# Mutating a minibinder against a Pirellulaceae protein

A phenylalanine lies on a strand of the binding site, an aromatic ring among small nonpolar, polar and charged side chains. It belongs to the target, a carboxypeptidase regulatory-like domain-containing protein from Pirellulaceae.

Target sequence: MLGCDSGPSLAQVTGTVTYQGKPLDKGTIVFEVSGTRSAFGTIENGQIVDVSTFKSGDGAPTGEARVAVNSYDDGGASVQQASPDGQNAPGGASRMVVGKSLIPAKYSNPATSDLQVTIQPGKNVVELDLAP

Starting minibinder, 93 residues: SELFTFRIMMRFKDEENEKYFEKILKEYGLKLKFNTLTITVPKSRKKKMEQLLKGIIPFDGGSATPVNLPHASSEMLELFARLLANAVKAANQ

Backbone model:
């Protein structure tokens, strides 16, 4: 391998997320650059940390990124099993369950969030203030 | 005549889990490329597919939210793949 890699160039991404002027306590942020692997970051006390594409902390692909932000109370996705009576009914199949969203639903998907940032080579500081 | 594509971005515990899930999905004819599952249906089937997916993955505001699978066992990944495959099959009936 001679270092001619057609994969995306990655750049460091940090920053902040606020909602109604208050730091978003927790959540997930996604950076989607068309034709690339999407990068995921963690929101902790309003801070964007650990933005990763292939390995922890390696950043996000450079380019025009559509952004999504998710935040749920007591929330992680979980698979919910069949009905409580223990039957294996087809309609009782498992599903992902999440808590109530702490922010407007439109931010949960890059296609609906209307959030976009340009990720340049080098360091990127992203500041997002989410509206109700 | 037109198609609609659902794109479902996924965060896995590690690359091994992602490759395993990709392998399972491929056996059901579903495409996971990078960390994104794509499901393409005729536009006339968009609402039915959406309804079926809402029973399996998180949706918010009519759109699939990115799926976090940081603790999914191989058994959970296999079940999840089967649920997705069954939903796609049902949407095409």
């Amino acid at each position: 391998m001679l270092g001619c890699d057609s994969g995306p160039s990655l750049a460091q991404v940090t920053g902040t997320v606020t909602y109604q002027g208050k730091p978003l306590d927790k959540g997930t942020i996604v950076f989607e650059v068309s034709g690339t692997r999407s990068a995921f970051g963690t929101i902790e006390n309003g801070q964007i940390v650990d933005v990763s594409t292939f390995k922890s902390g390696d950043g996000a692909p450079t380019g025009e990124a559509r952004v999504a932000v998710n935040s749920y109370d007591d929330g992680g996705a979980s698979v919910q099993q069949a009905s409580p009576d223990g039957q294996n009914a087809p309609g009782g199949a498992s599903r992902m369950v999440v808590g109530k969203s702490l922010i407007p639903a439109k931010y949960s998907n890059p296609a609906t969030s209307d959030l976009q940032v340009t990720i340049q080579p080098g360091k990127n500081v992203v500041e997002l203030d989410l509206a109700p | 005549s037109e198609l609609f594509t659902f794109r479902i971005m996924m965060r896995f515990k590690d690359e091994e889990n992602e490759k395993y899930f990709e392998k399972i999905l491929k056996e059901y004819g579903l495409k996971l490329k990078f960390n994104t599952l794509t499901i393409t249906v005729p536009k006339s089937r968009k609402k039915k597919m959406e309804q079926l997916l809402k029973g399996i993955i998180p949706f918010d505001g009519g759109s699939a939210t990115p799926v976090n699978l940081p603790h999914a066992s191989s058994e959970m990944l296999e079940l999840f793949a089967r649920l997705l495959a069954n939903a796609v099959k049902a949407a095409n009936q």

Every structure and outcome here is computed, and none comes from an assay. Each candidate mutates the incumbent, the best design so far, and is compared with it. Residues belong to the binder unless marked as the target's.

## Candidate 1: M9F, R11W

On strand 1, M9 rests against target P110, while R11 lies on target F40 and hydrogen-bonds to its backbone. M9F with R11W: a worse predicted binder. No reliable pose emerges, so neither mutation can be singled out. The starting design stays.

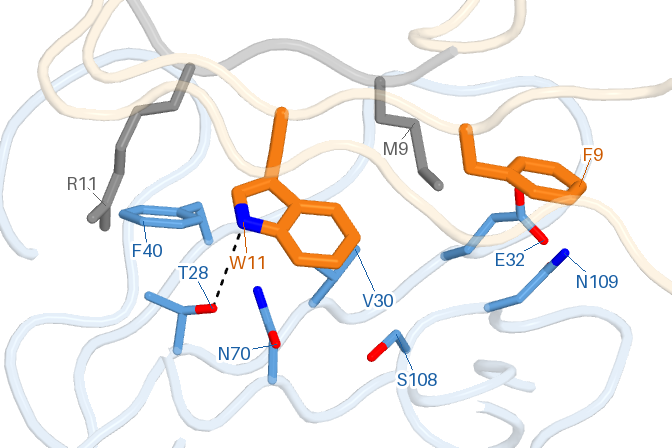
R11W and M9F near target V30, E32 and F40, with old side chains gray, new ones orange and target residues blue. Each close-up shows one of several predicted models, with close polar atoms joined by dashes; the text follows the consensus of the predictions, so the two can differ.

## Candidate 2: G62S

Loop residue G62 has no lasting target contact. The model suggests that G62S leaves affinity lower than before. The binder's placement becomes uncertain, and the contacts do not explain why.

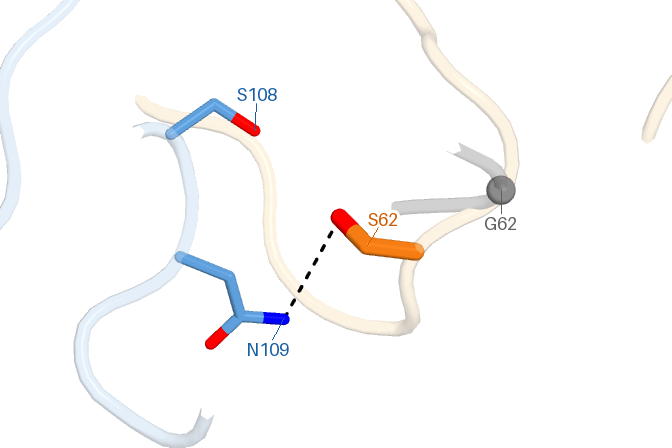
G62S beside target S108 and N109.

## Candidate 3: N35E, G55N, I56L, D60S

In the loops, N35 hydrogen-bonds to the target S38 backbone and D60 to target Y72. On helix 2, G55 grazes target S94 and R95, and I56 pairs backbones with target M96. The set leaves the design a weaker predicted binder. Without a dependable pose, disrupted loop hydrogen bonds are only a possible cause.

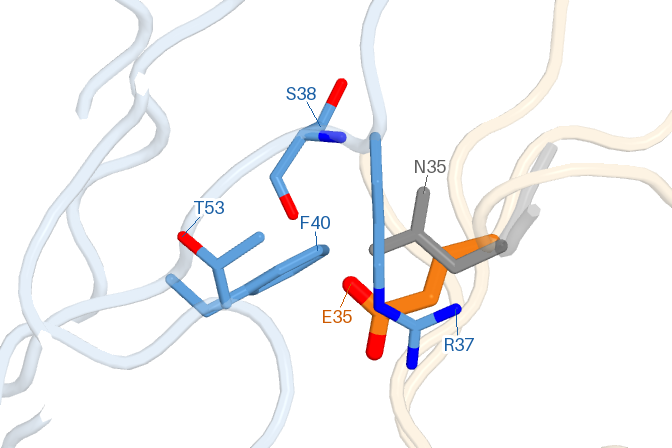
N35E, laid onto the earlier pose, near target R37, S38 and F40.

## Candidate 4: P66I

P66, on strand 4, sits against target V30 and F40. Note re P66I: improves predicted affinity, giving a new incumbent.

I66 keeps those partners, adds target T28, A68, V69 and N70, and hydrogen-bonds through its backbone to target N70. The pose shifts: binder residues 63 to 65 lose contacts with target S108 and N109, while R11 gains bonds to target T42 and D50. Isoleucine probably fills this patch better, and it has the backbone NH that proline lacks.

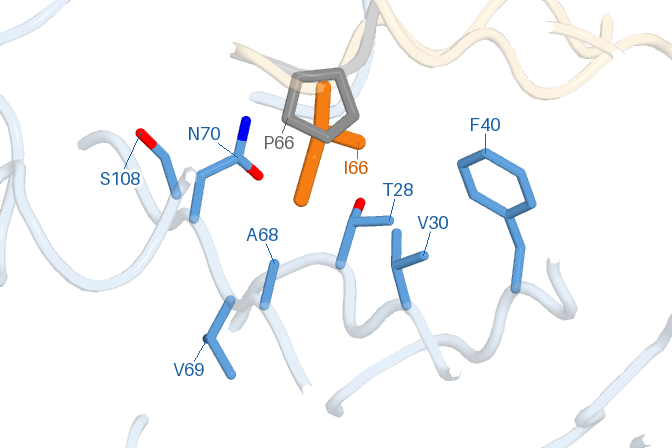
P66I among target T28, V30, F40 and N70.

## Candidate 5: I66M

I66 occupies the patch around target V30, F40 and A68. I66M: essentially no change in predicted binding. Methionine preserves the contacts and backbone bond and also reaches target S108, suggesting that either hydrophobic shape fits. The incumbent keeps I66.

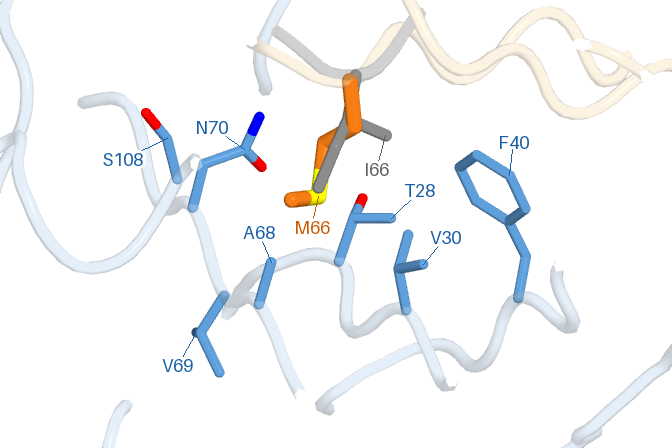
I66M near target V30, F40, N70 and S108.

## Candidate 6: R7I, M10F, N35L, N68S

On strand 1, R7 forms a salt bridge with target E32 and M10 brushes target F40. N35 hydrogen-bonds to the target S38 backbone, and N68, on strand 4, to target T28. The model suggests that these mutations leave affinity far lower. No trustworthy pose remains. Isoleucine and leucine cannot supply the polar bonds they replace, which may contribute.

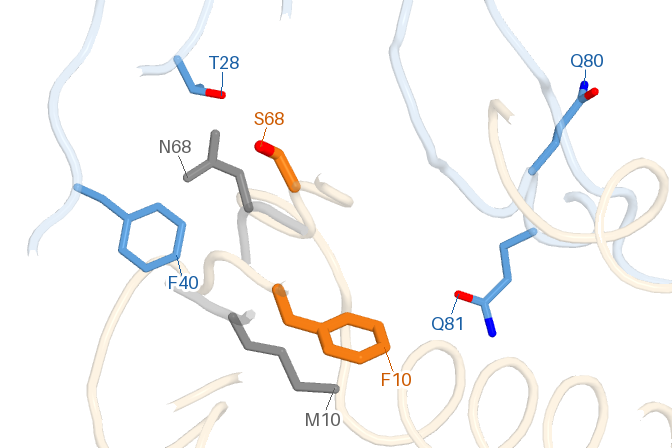
N68S and M10F near target T28 and F40.

## Candidate 7: R11M, E18K, N68T, P70D

R11 bonds to target F40, T42 and D50, and E18, on helix 1, pairs with target R37. N68 bonds to target T28, while loop residue P70 has no steady partner. The combination leaves a far weaker predicted binder, with no settled pose. Charge is a plausible cause, since salt bridges are removed and lysine would face target R37.

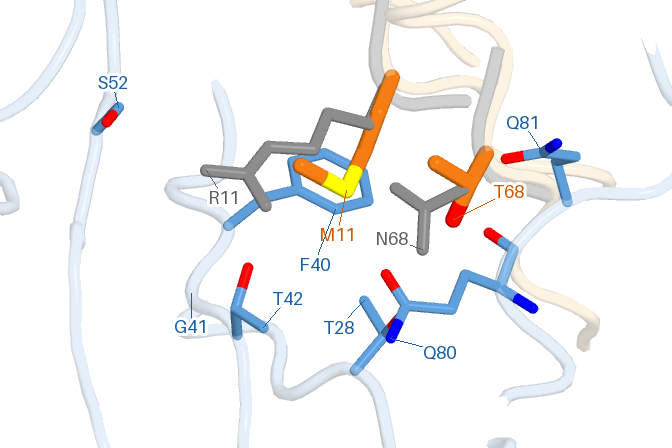
R11M and N68T, laid onto the earlier pose, near target T28, F40 and T42.

## Candidate 8: M9T

M9 still leans on target P110. Note re M9T: weakens predicted affinity. T9 meets target F40 instead, the pose moves, and R11 loses its bonds to target D50 and the target F40 backbone. Threonine may be too short to hold the earlier arrangement.

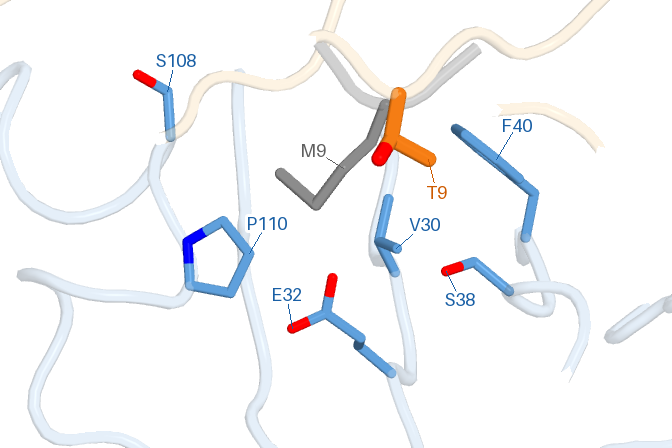
M9T near target V30, F40 and P110.

## Candidate 9: M9F, S63G

M9 contacts target P110, and loop residue S63 hydrogen-bonds to target N109. M9F with S63G: a better predicted binder, and the new incumbent.

F9 spans target V30, E32, F40 and P110, while G63 only skims target N109. The ring's broader coverage of a largely nonpolar surface is a likely benefit, though glycine's flexibility may also matter. Candidate 1 also contained M9F, so its loss may reflect R11W or the earlier background.

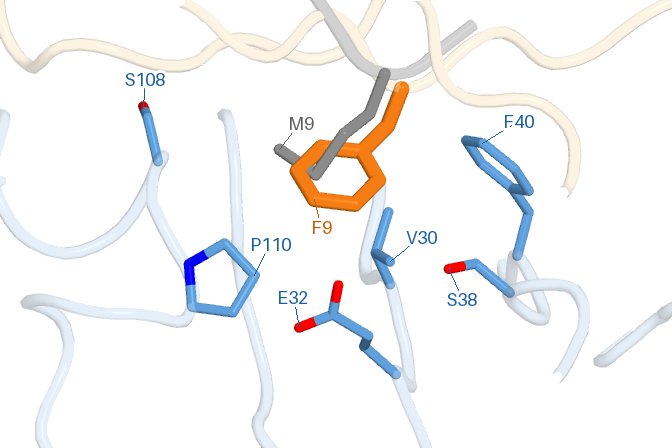
M9F among target V30, E32, F40 and P110.

## Candidate 10: M10I, A64R

M10 lightly touches target F40, and A64, on strand 4, rests on target N109. The model suggests that the pair leaves affinity much lower than before. R64 bridges to target E32 but comes close to the like-charged target R66. The pose shifts, and R11 again loses target D50 and the target F40 backbone. Repulsion and displacement may outweigh the new bridge.

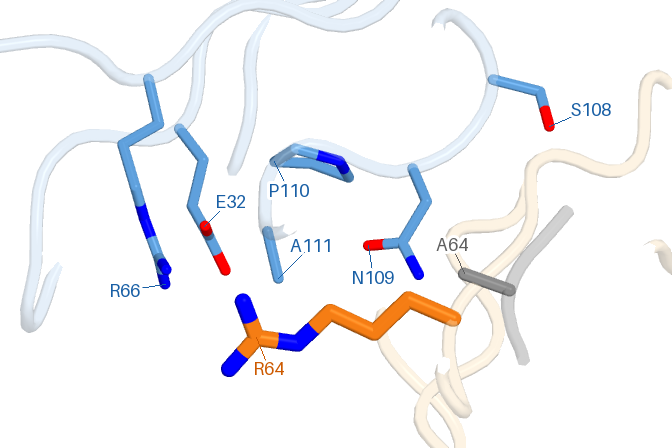
A64R near target E32, R66 and N109.

## Candidate 11: F34D, G62S, A72F, M76E

In the loops, F34 lies along target G35, T36 and R37, the G62 backbone bonds to target N109, and A72 has no regular contact. M76, on helix 3, touches target A93. The set leaves the design a stronger predicted binder, and all four mutations carry forward.

F72 settles on target M96, D34 sits against target R37, S62 retains the backbone bond, and E76 disengages. New hydrophobic packing and an acid beside arginine could both help. G62S, unfavorable alone in the starting design, is accommodated here.

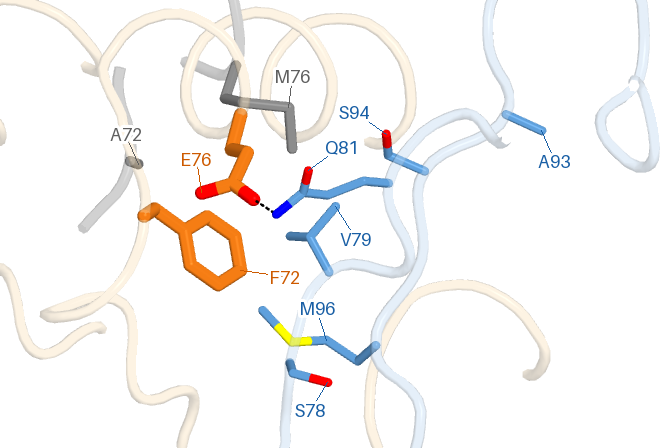
M76E and A72F near target V79, A93 and M96.

## Candidate 12: D34G, N35E, E76T, L79S

D34 and N35 both contact target R37. On helix 3, E76 lacks a stable partner and L79 grazes target S94. Note re this set: weakens modelled affinity. G34 nearly lets go of target R37, while T76 and S79 make only faint contact. E35 adds a hydrogen bond to target S38, which apparently cannot compensate.

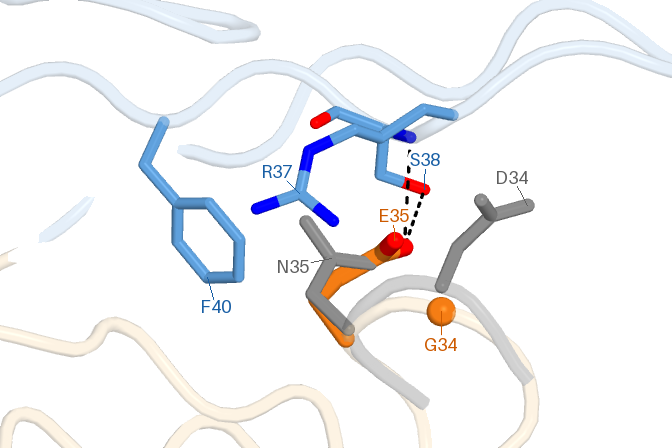
N35E and D34G beside target R37, S38 and F40.

## Candidate 13: F59M, E75K, A90K

Loop residue F59 and helix 3 residues E75 and A90 make no persistent target contact. F59M, E75K and A90K: predicted binding is about unchanged. The replacements also stay off the target, which probably explains the tie. None is kept.

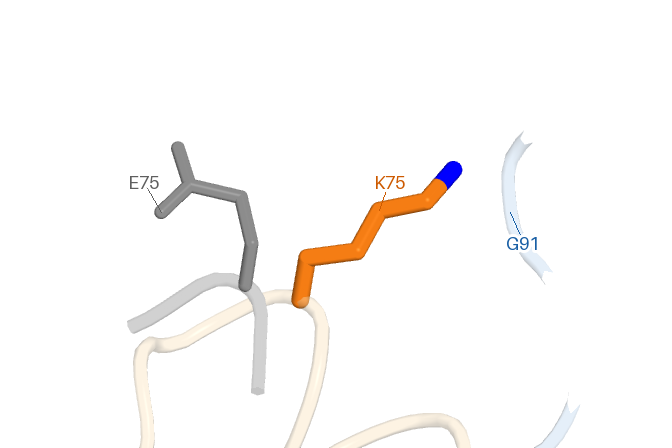
E75K with target G91.

## Candidate 14: P70R, E75K, F80L

P70 and E75 have no steady partners, while F80, on helix 3, presses on target M96. The model suggests that these mutations leave affinity higher than before, and the candidate becomes the incumbent.

R70 hydrogen-bonds to target T42 and forms a salt bridge with target D50. L80 keeps target M96, and K75 stays unengaged. Elsewhere, D34 gains a salt bridge to target R37, while I56 and P58 lose target M96. The new arginine seems the likeliest contributor, but it is not tested alone.

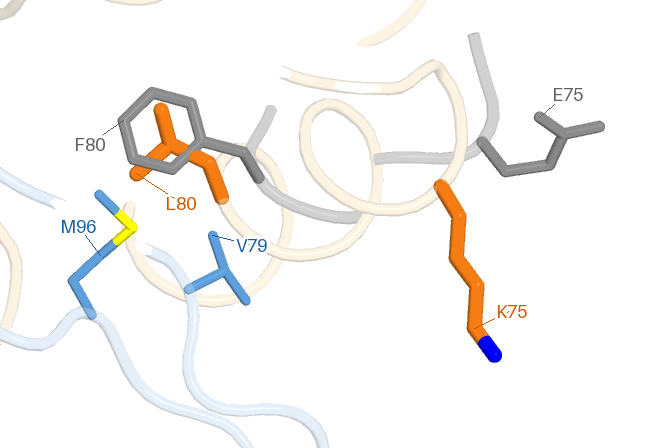
F80L and E75K with target V79 and M96.

## Candidate 15: R11F, S62F

R11 covers target F40 and G41 and bonds to target T42 and D50. The S62 backbone bonds to target N109. The pair leaves an about equally good predicted binder, so the incumbent stands.

F11 keeps the packing but loses the polar bonds. F62 retains its backbone bond and adds contact with target A105, K106 and T112. Gains and losses may cancel.

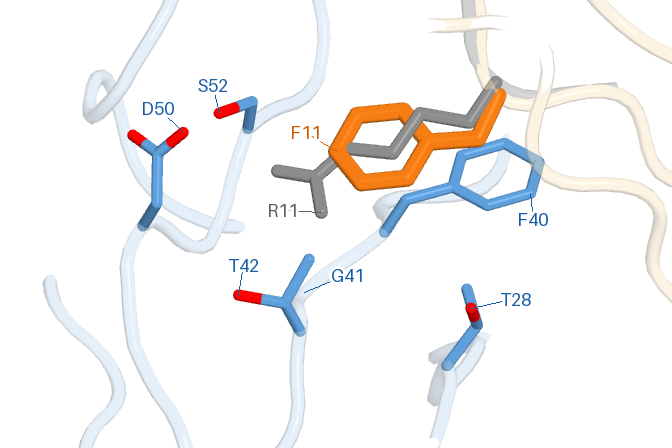
R11F near target F40, G41, T42 and D50.

## Candidate 16: R7Q, R11M, A64D, E76D

R7 and R11 pair with target E32 and D50 respectively. A64 touches target N109, and E76 now meets target V79. Note re these mutations: lower predicted affinity. Q7 disengages, M11 retains only target F40, D64 makes glancing contacts, and D76 stays on target V79. Losing the arginine salt bridges with little in return probably contributes.

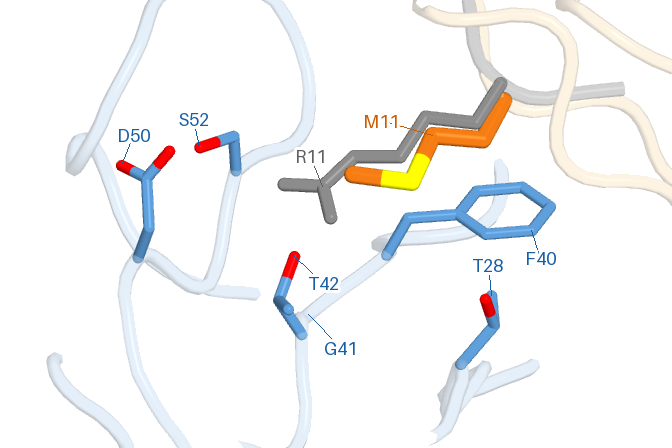
R11M near target F40, T42 and D50.

## Candidate 17: K54Y, L83Y

K54, on helix 2, brushes target V98, and L83, on helix 3, lies against target R95. K54Y with L83Y: a worse predicted binder. Neither tyrosine finds a lasting contact, and L79 loses target S94. The larger ring may fit this face of helix 3 poorly.

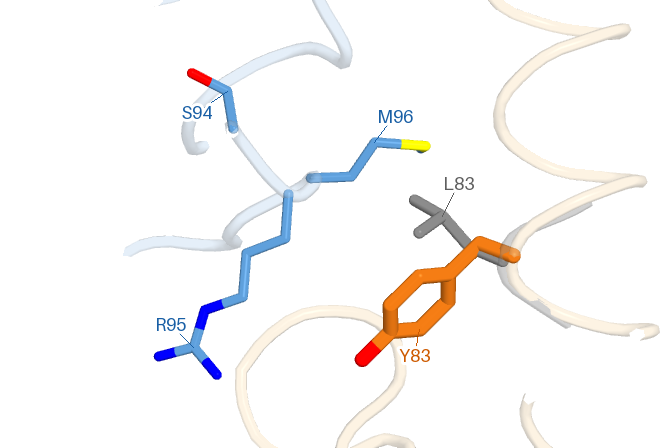
L83Y near target S94, R95 and M96.

## Candidate 18: N68D, E76M

N68 now only grazes target T28, and E76 rests on target V79. The model suggests that the pair leaves affinity roughly where it was. Both replacements keep those contacts. R70 loses its bonds to target T42 and D50 at no evident cost, a reason for caution in crediting them. The incumbent stays.

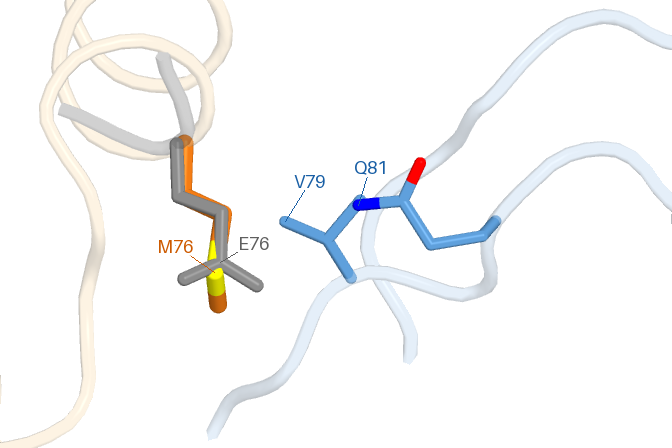
E76M beside target V79 and Q81.

## Candidate 19: E18D, P58L

E18 pairs with target R37, and loop residue P58 nestles among target Y72, G76, A77 and V98. These mutations leave a far weaker predicted binder. D18 keeps its salt bridge, but D34 loses its own to target R37, and L58 touches only target Y72. Proline's compact, rigid ring may suit this spot, though the shorter acid could share the blame.

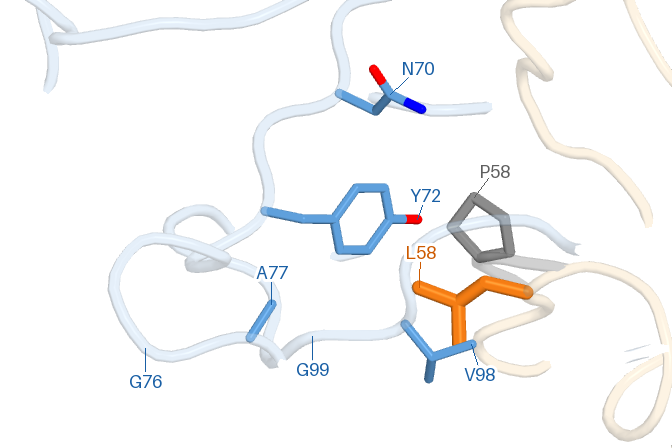
P58L among target Y72, G76, A77 and V98.

## The final design

Candidate 14 is the best overall, predicted to bind far better than the start, with a confidently modelled interface. It carries M9F, F34D, G62S, S63G, P66I, P70R, A72F, E75K, M76E and F80L.

Final sequence: SELFTFRIFMRFKDEENEKYFEKILKEYGLKLKDNTLTITVPKSRKKKMEQLLKGIIPFDGSGATIVNLRHFSSKELELLARLLANAVKAANQ

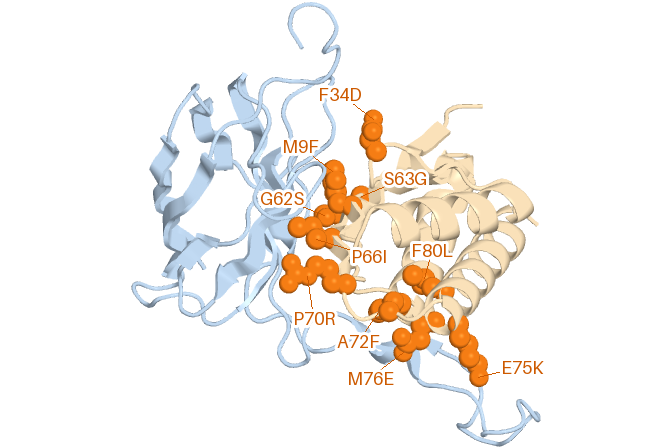
The final complex, with the target pale blue, the binder pale orange and side chains that differ from the start as orange spheres.

## What this target wants

The predictions favor hydrophobic cover over target V30 and F40. Isoleucine or methionine at binder position 66, with a backbone bond to target N70, has the cleanest support. Phenylalanine at 9 extends the cover to target P110.

Around this core, mostly on the evidence of grouped mutations, they favor complementary charges: R7 for target E32, R11 and R70 for target D50, and E18 and D34 for target R37, with N35 bonding to the target S38 backbone. Phenylalanine at 11 is tolerated alongside S62F. Nonpolar P58, F72, L79, L80 and L83 cover the flank around target Y72, V79, R95 and M96.

The predictions disfavor proline at 66 and threonine at 9. They also count against combinations that strip several polar bonds, put a charge at 64, or add bulk at 58 or 83.